# Antibody Fv edits against a Vagococcus DUF2922 domain-containing protein

The target was a DUF2922 domain-containing protein from Vagococcus.

Target sequence (residues cited without a prefix): MKLLKMYFFNEDGQPTSIIPRIEHKNLTAEQVRLFMEQLIELELFYHKGQQKFATIDKAKYVDTKVTHLF

Starting Fv (heavy chain H: and light chain L:, each numbered sequentially): VH: EVQLVESGGGVVQPGRSLRLSCAASGFTFSDNEMHWVRQAPGKGPEWVAVIWDDEGNKHSADSVKGRFTISRDNSFNTLYLQMNSLGPEDTAVYYCARLPLLRDEDDDDDDFNFWGQGTLVTVSS VL: QSVLTQPPSVSGAPGQRVTISCTGSSSNRFRGALIHWYQQLPGRAPKLLIFDNYRRPSGVPDRFSGSKSGTSASLAITGLQTEDEAYYYCQSSSLLTRRFVFGGGTKVTVL

Here is the predicted structure of the unmutated complex.
Amino acid sequence: MKLLKMYFFNEDGQPTSIIPRIEHKNLTAEQVRLFMEQLIELELFYHKGQQKFATIDKAKYVDTKVTHLF
Amino acid sequence: EVQLVESGGGVVQPGRSLRLSCAASGFTFSDNEMHWVRQAPGKGPEWVAVIWDDEGNKHSADSVKGRFTISRDNSFNTLYLQMNSLGPEDTAVYYCARLPLLRDEDDDDDDFNFWGQGTLVTVSS
Amino acid sequence: QSVLTQPPSVSGAPGQRVTISCTGSSSNRFRGALIHWYQQLPGRAPKLLIFDNYRRPSGVPDRFSGSKSGTSASLAITGLQTEDEAYYYCQSSSLLTRRFVFGGGTKVTVL
């Protein structure tokens, strides 16, 4: 299962991340970067009164393979 | 290694036009967005324009919009800047550059930022 | 023309720490941007020191460091050396706005 994971820092400089629930197509690096900039500009995500997504770090597609042993 | 060589600068009178060229080598030019950046004497750099690998995807600074056009020829690894209606405020060294953008943290290639030596444009009566 | 605000100059003795601030004219657009830092010696093109807020290119000493908050970015130089005397520029990069704005620059003087 291939999931987009977006990494940020909060206002205190601590790492944060989100896996958006979006039906996908493989987004390009440009599309993902643009989406992350938009999330920050909305200023809608808070944890304990601080912005959860304050600065951009990176983004990856994470592909998980499950192998059943029995 | 990576080289960016600007040409086409010179002294021109106000209202005239110039076309700058930048010859690129040592990297895959067609895969990269490219920029023009200028620096007036005694001032900091000023971003002028960007063009993506798709020649239609481009954007210019408000200070030059409508007068300057960035373009590229991927067959000849060449970046261009057409400068029309030049004024004294356009006097600067013009750099062809690859600026940091869309960098993968796992990429161990450190050749993602390059500047040419620049070409001087002087707009003078 | 949008210019990021930097102090015109900072100074320090050899071995000291100096910091250079970089602030945007609009905090919301600055918040989403990635910030890069350049060193410029006289007669040379700028050289990248810090990209993507805090990352260092290979070959840049770890005494150079960057940080960013929502409204400002900072370049720190520790263990200041005489060869660090130069101009330093911040640059914001935003795909949302398609703008790549430079700061006005800071002269670092080593006393």

All structures, and the effects judged from their interfaces, were computed rather than measured.

## Glutamate in place of L:Leu34, phenylalanine in place of L:Leu96

This pair was predicted to diminish binding greatly relative to the starting design, which remained the template. L:Leu34 had rested against Arg33 and Ile56, while L:Leu96 lay along the target's helix at Leu34, Glu37, Gln38 and Glu41. The variant could not be placed reliably, so neither the added charge nor the larger ring could be singled out.

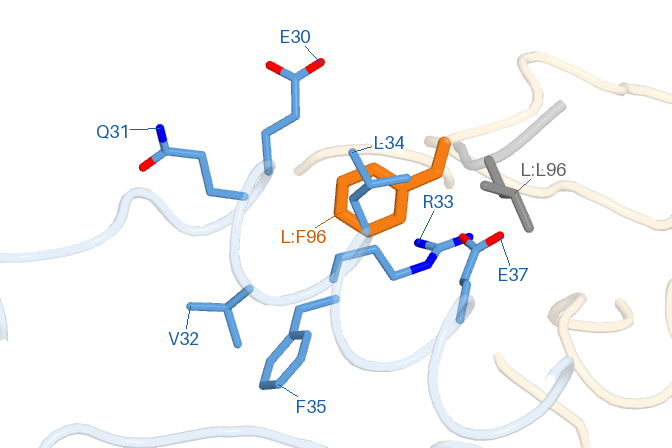
Phenylalanine in place of L:Leu96, overlaid on the template's pose near the target's Arg33, Leu34 and Glu37, with the old side chain gray, the new one orange and target residues blue. Dashes in these pictures mark polar contacts in a single prediction; the discussion ignores those that don't recur across predictions.

## Glutamate in place of L:Leu34, asparagine in place of L:Ser94

Predicted binding again diminished sharply, and no dependable pose emerged. In the template, L:Ser94 hydrogen-bonded to Glu37. The glutamate shared with the previous variant was a plausible cause, since burying a charge beside the nonpolar Ile56 is costly, but it was not tested alone.

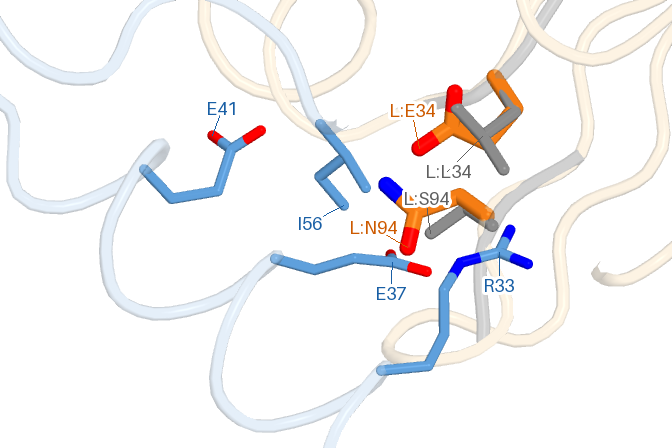
Glutamate at L:34 and asparagine at L:94, overlaid on the template's pose near Arg33, Glu37 and Ile56.

## Phenylalanine in place of H:Leu101, threonine in place of L:Ser94

These edits were predicted to diminish binding. H:Leu101 had only grazed Arg33, and L:Ser94 had bonded to Glu37. Threonine keeps a hydroxyl but adds a methyl group that might hinder that bond. With the variant's placement uncertain, contacts could not confirm this.

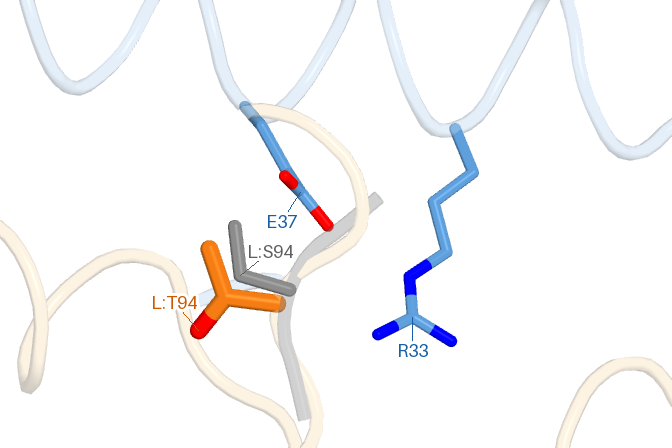
Threonine in place of L:Ser94, beside Arg33 and Glu37.

## Leucine in place of H:Glu33, asparagine in place of H:Leu102

A boost in binding was predicted, and this variant became the template. H:Glu33 had made no steady contact, whereas leucine lightly touched Glu30. H:Leu102 had packed against Ala29, Glu30 and Arg33, but asparagine only brushed Ala29 and Arg33. Elsewhere, L:Asn53 gained a hydrogen bond to the Ile56 backbone, and H:Glu105 lost its salt bridge to Lys58. These contacts did not readily explain the gain, though removing an acid near Glu30 may have eased repulsion.

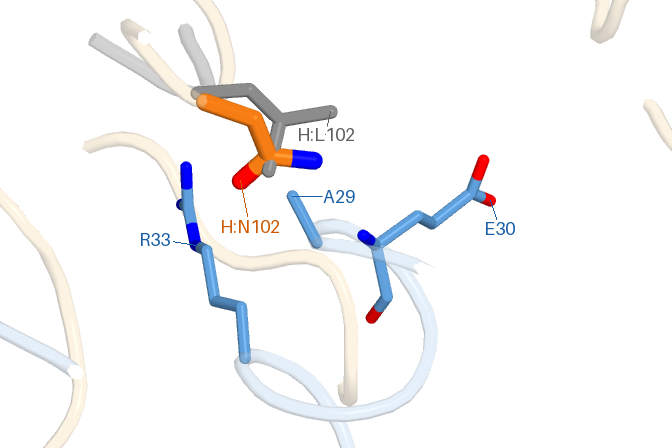
Asparagine in place of H:Leu102, with Ala29, Glu30 and Arg33.

## Lysine in place of L:Asn53, aspartate in place of L:Ser94

Binding was predicted to diminish steeply against the new template. Both original residues had formed hydrogen bonds, L:Asn53 to the Ile56 backbone and L:Ser94 to Glu37. No trustworthy pose was found, but lysine may have been too long for the first bond, and aspartate would be expected to repel Glu37.

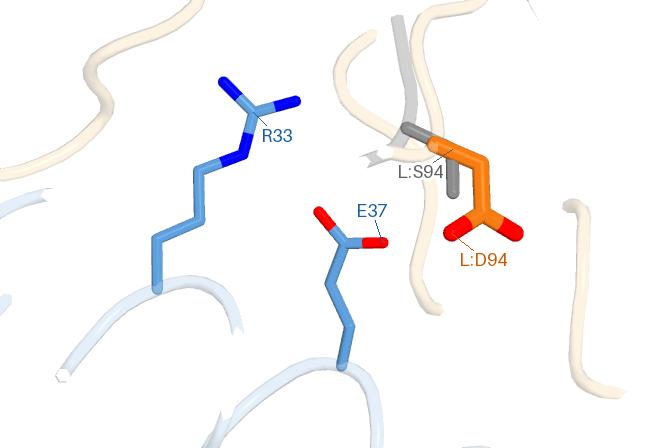
Aspartate in place of L:Ser94, overlaid on the template's pose beside Arg33 and Glu37.

## Alanine in place of H:Leu101, aspartate of L:Tyr54, arginine of L:Ser94, isoleucine of L:Leu95

Together these greatly diminished predicted binding. L:Tyr54 had hydrogen-bonded to Asp57 and L:Ser94 to Glu37, while L:Leu95 lay against Glu30 and Arg33, and H:Leu101 skimmed Arg33. An aspartate facing Asp57 was a likely liability, although the new contacts were too uncertain to assign blame.

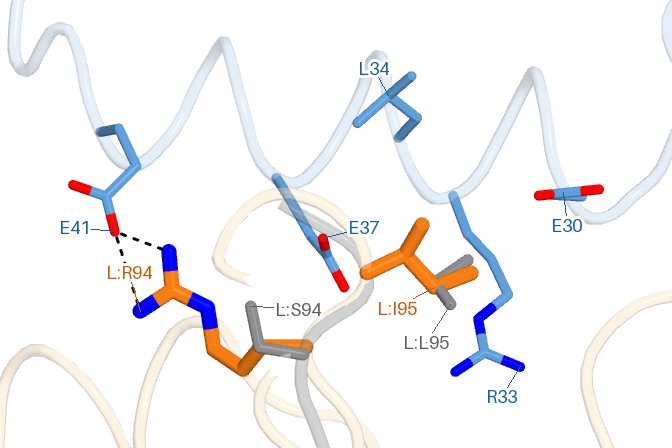
Isoleucine at L:95 and arginine at L:94, near Glu30, Arg33 and Glu37.

## Tyrosine in place of H:Trp52, lysine of L:Arg29, tryptophan of L:Leu34, tyrosine of L:Leu95

The prediction was for severely diminished binding, with no settled pose. In the template, H:Trp52 donated a hydrogen bond to Glu30, L:Arg29 formed a salt bridge with Glu41, and both leucines pressed against Arg33. Two large rings may have crowded that arginine, but the other edits could also have contributed.

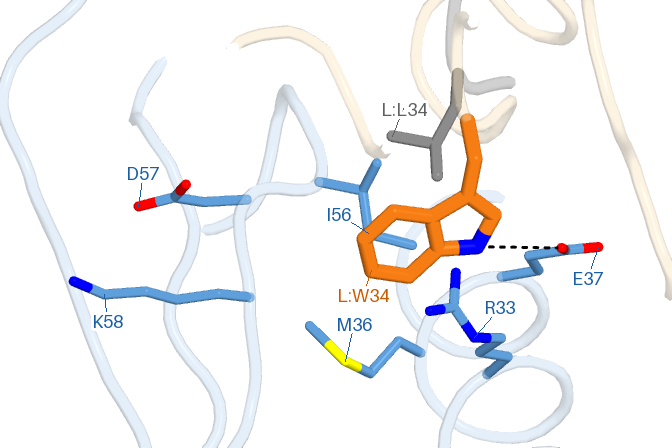
Tryptophan in place of L:Leu34, among Arg33, Met36, Glu37 and Ile56.

## Phenylalanine in place of H:Asp104, alanine in place of L:Gly32

This variant was predicted to boost binding, and both edits were carried forward. H:Asp104 had lacked a steady partner, whereas phenylalanine packed against Thr28, Ala29, Val32, Ala59 and Tyr61, a largely nonpolar patch spanning helix and strand. L:Gly32 had only grazed Glu37, Ile40 and Ile56, while alanine, one methyl larger, settled against Glu37, Ile40 and Glu41.

H:Glu105 also regained its salt bridge to Lys58 and formed a backbone-to-backbone hydrogen bond with Ala59. Both edits appeared to fill unused space, so neither could take sole credit.

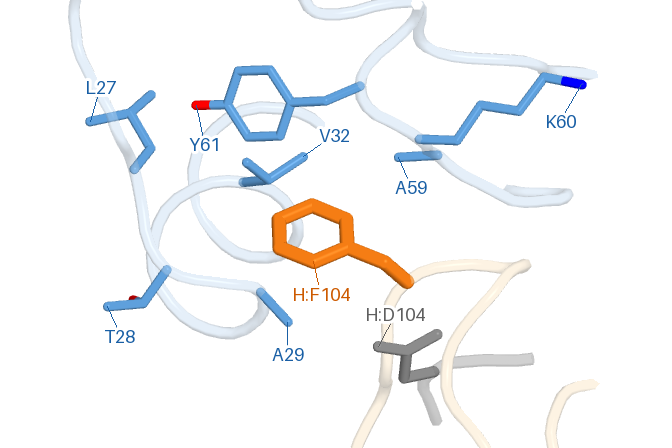
Phenylalanine in place of H:Asp104 near Ala29, Val32, Ala59 and Tyr61, with the old binder overlaid on the new pose.

## Lysine in place of H:Leu101, aspartate in place of L:Ala32

Modelled binding diminished greatly, and the variant's position on the target was unresolved. H:Leu101 had been packing against Glu30, and L:Ala32 against Glu37, Ile40 and Glu41. Aspartate between two glutamates probably brought repulsion, while the effect of lysine remained unclear.

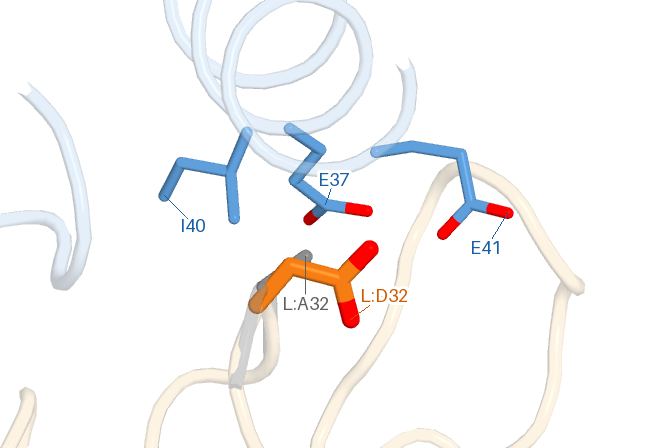
Aspartate in place of L:Ala32, with Glu37, Ile40 and Glu41.

## Serine in place of L:Arg31, isoleucine of L:Leu34, arginine of both L:Tyr54 and L:Ser93

This combination was predicted to diminish binding heavily and yielded no reliable pose. L:Arg31 had lain against Ile40 and Ala54 and formed a salt bridge with Glu43, which serine could not reproduce. L:Ser93 had hydrogen-bonded to Arg33, so arginine there risked like-charge repulsion. Whether the contacts of L:Leu34 with Arg33 and Ile56, or of L:Tyr54 with Phe9 and Asp57, survived replacement was unknown.

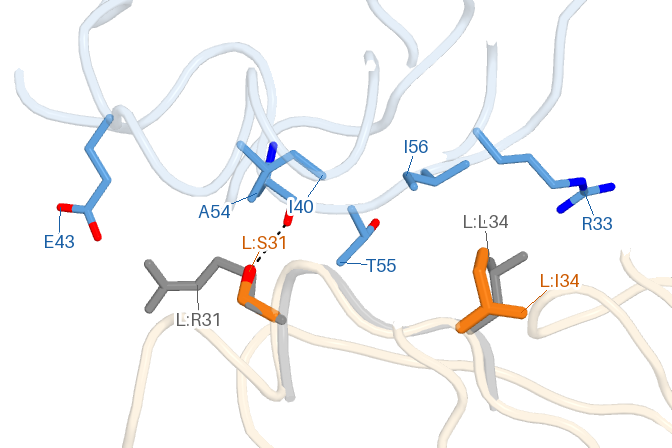
Serine at L:31 and isoleucine at L:34, near Arg33, Ile40, Glu43 and Ile56.

## Phenylalanine in place of H:Leu101, leucine in place of H:Asn102

Diminished binding was predicted for this pair. Phenylalanine packed against Glu30 as H:Leu101 had, but the packing of H:Asn102 on Arg33 gave way to glancing leucine contacts with Ala29 and Arg33. Packing was also lost between H:Glu105 and Lys60, L:Arg31 and Ile40, and L:Ala32 and Glu41. Losses on both chains suggested that the Fv had shifted on the target.

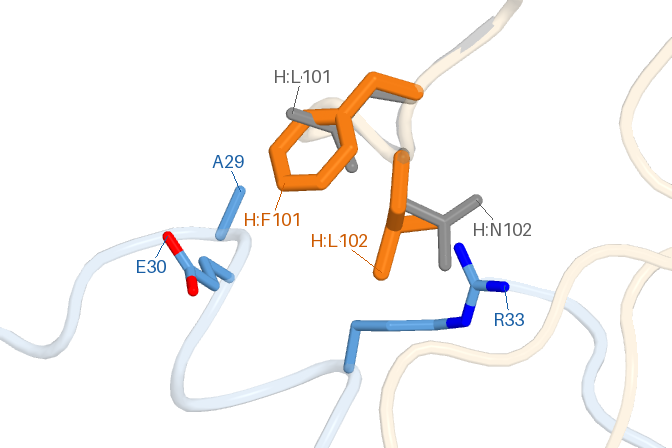
Phenylalanine at H:101 and leucine at H:102, beside Ala29, Glu30 and Arg33.

## Glycine in place of H:Glu55, arginine in place of L:Tyr54

Predicted binding was essentially unchanged, and the template was kept. Neither residue at H:55 held a steady contact. Arginine at L:54 preserved tyrosine's packing on Phe9 and exchanged its hydrogen bond to Asp57 for a salt bridge. The cost of drawing charged groups out of water may have offset the new attraction.

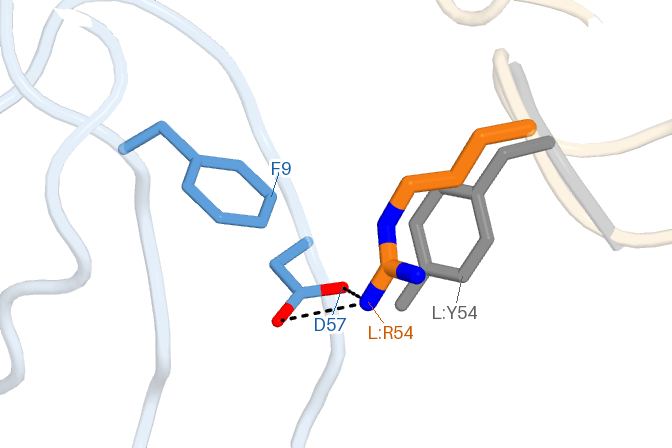
Arginine in place of L:Tyr54, with Phe9 and Asp57.

## Leucine in place of H:Asn102, tyrosine of H:Arg103, isoleucine of H:Phe104, arginine of L:Tyr54

These edits were predicted to boost binding, and all four entered the template. Where H:Asn102 had packed only on Arg33, leucine also reached the nonpolar Val32 and Met36. H:Arg103 had scarcely met Ala29, whereas tyrosine lay against Lys58 and paired its backbone with that of Ala59. Isoleucine at H:104 kept only Ala29 and Ala59 of phenylalanine's partners, and H:Leu101 gained packing on Ala29 and a backbone hydrogen bond to Arg33.

L:Arg54 again met Phe9 and Asp57, while L:Arg55 came close to the like-charged Lys58. Because the earlier L:Arg54 variant with those contacts had been neutral, the gain probably came from the heavy-chain loop. Leucine at H:102 had made only slight contact alongside H:Phe101, so its fit seemed to depend on its neighbors.

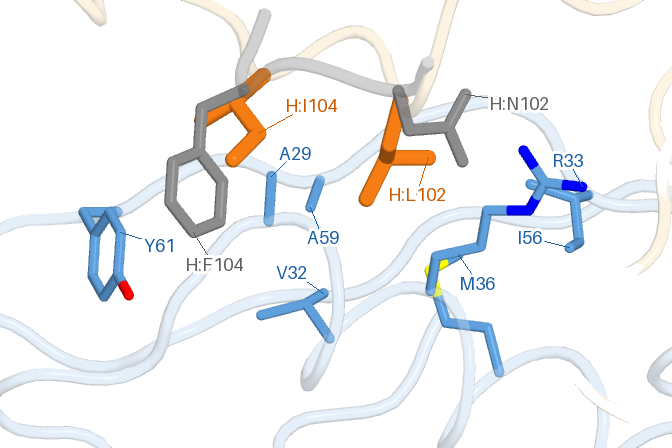
Isoleucine at H:104 and leucine at H:102, among Ala29, Val32, Arg33, Met36 and Ala59.

## Glutamate in place of H:Leu33, phenylalanine of both H:Leu101 and L:Leu34, leucine of H:Tyr103

Computed binding diminished sharply. Glutamate at H:33 gave up leucine's packing on Glu30. Phenylalanine at H:101 still met Ala29 and Glu30 but lacked the backbone bond to Arg33. Leucine at H:103 packed on Ala29 and Arg33, abandoning Lys58 and Ala59, and H:Leu102 lost Val32 and Met36.

Phenylalanine at L:34 kept leucine's partners and added Asp57, and L:Arg31 gained hydrogen bonds to the Ala54 and Ile56 backbones. Those additions apparently could not offset the heavy-chain losses.

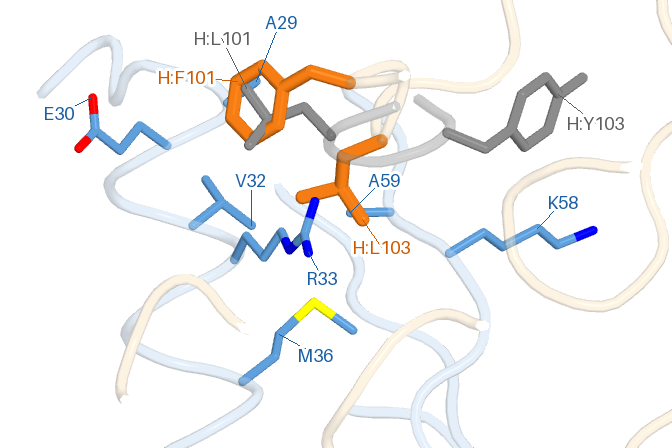
Leucine at H:103 and phenylalanine at H:101, with Ala29, Glu30, Arg33, Lys58 and Ala59.

## Leucine in place of L:Arg54, tryptophan in place of L:Ser94

The two edits were expected to diminish binding. Leucine stayed against Phe9 but forfeited the salt bridge to Asp57. Tryptophan rested on Glu37 without serine's hydrogen bond, and L:Leu96 lost its packing on Glu41. Two target acids thus each lost a polar partner, which nonpolar contact seemed unable to replace.

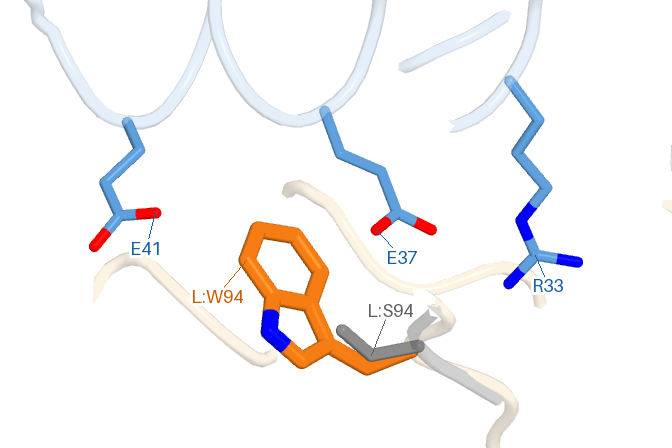
Tryptophan in place of L:Ser94, near Arg33, Glu37 and Glu41.

## Methionine in place of H:Trp52, arginine of H:Tyr103, aspartate of H:Glu105, threonine of L:Ser94

Binding was predicted to diminish here as well. Methionine kept tryptophan's packing on Glu30 without its hydrogen bond, and arginine at H:103 left Lys58 and merely brushed Ala59. Aspartate at H:105 retained the backbone pairing with Ala59 and bonded to the Tyr61 backbone, but lost the salt bridges to Lys58 and Lys60, perhaps through its shorter reach. Threonine at L:94 lost serine's bond to Glu37.

H:Ile104 gained Val32, while H:Leu102 lost Met36 and L:Leu96 lost Glu41. The cost could not be traced to any one edit.

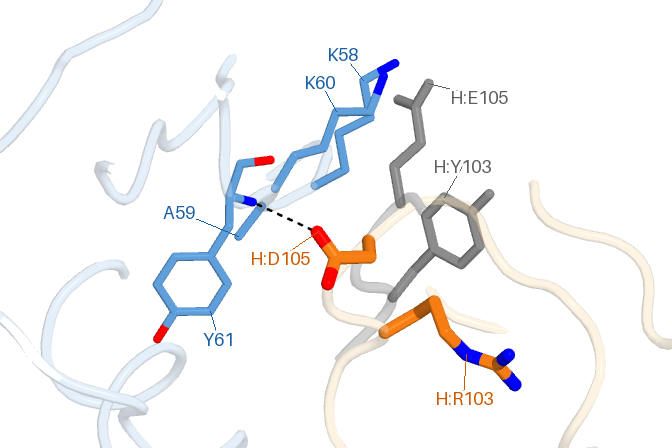
Aspartate at H:105 and arginine at H:103, beside Lys58, Ala59, Lys60 and Tyr61.

## The resulting design and what the predictions favored

The best design overall was: VH: EVQLVESGGGVVQPGRSLRLSCAASGFTFSDNLMHWVRQAPGKGPEWVAVIWDDEGNKHSADSVKGRFTISRDNSFNTLYLQMNSLGPEDTAVYYCARLPLLYIEDDDDDDFNFWGQGTLVTVSS VL: QSVLTQPPSVSGAPGQRVTISCTGSSSNRFRAALIHWYQQLPGRAPKLLIFDNRRRPSGVPDRFSGSKSGTSASLAITGLQTEDEAYYYCQSSSLLTRRFVFGGGTKVTVL

It differed from the start by H:Leu33, H:Tyr103, H:Ile104, L:Ala32 and L:Arg54, with H:102 having returned to leucine. Together these were predicted to boost binding greatly, at an interface modelled with moderate confidence.

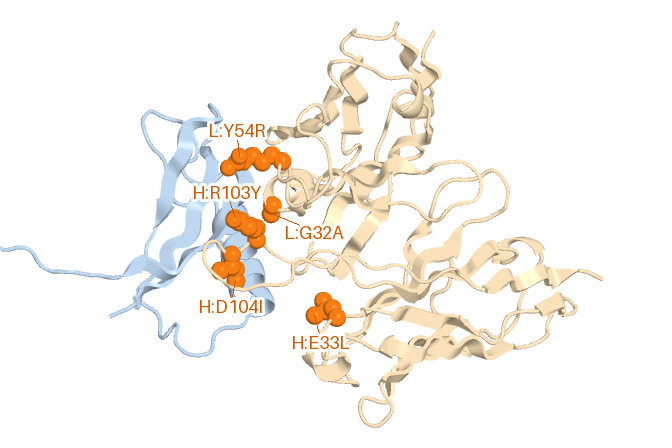
The whole final complex, with the target pale blue, the binder pale orange and side chains that differ from the start as orange spheres.

The predictions favored a heavy-chain CDR3 loop that joined the target's helix to its strand. H:Leu101, H:Leu102 and a hydrophobic residue at H:104 covered Ala29, Val32, Met36 and Ala59. H:Tyr103 and H:Glu105 paired with the Ala59 backbone, while H:Glu105 and H:Asp106 supplied acids for the Lys58 and Lys60 patch.

Along the helix, they favored uncharged partners: H:Leu33 and the hydrogen-bonding H:Trp52 at Glu30, a small alanine at L:32, serines at L:93 and L:94 for Arg33 and Glu37, and leucines at L:34, L:95 and L:96 for packing. Positive charge suited L:Arg31 opposite Glu43 and L:Arg55 opposite Asp57. At L:54, either tyrosine or arginine could cover Phe9 while bonding to Asp57.

The predictions disfavored variants that put acids near Glu37, Glu41 or Asp57, or stripped target acids of their polar partners. Every variant that replaced H:Leu101, L:Leu34 or L:Ser94 also fared worse. Those edits always came with others, so keeping these three residues was a prudent default rather than a demonstrated requirement.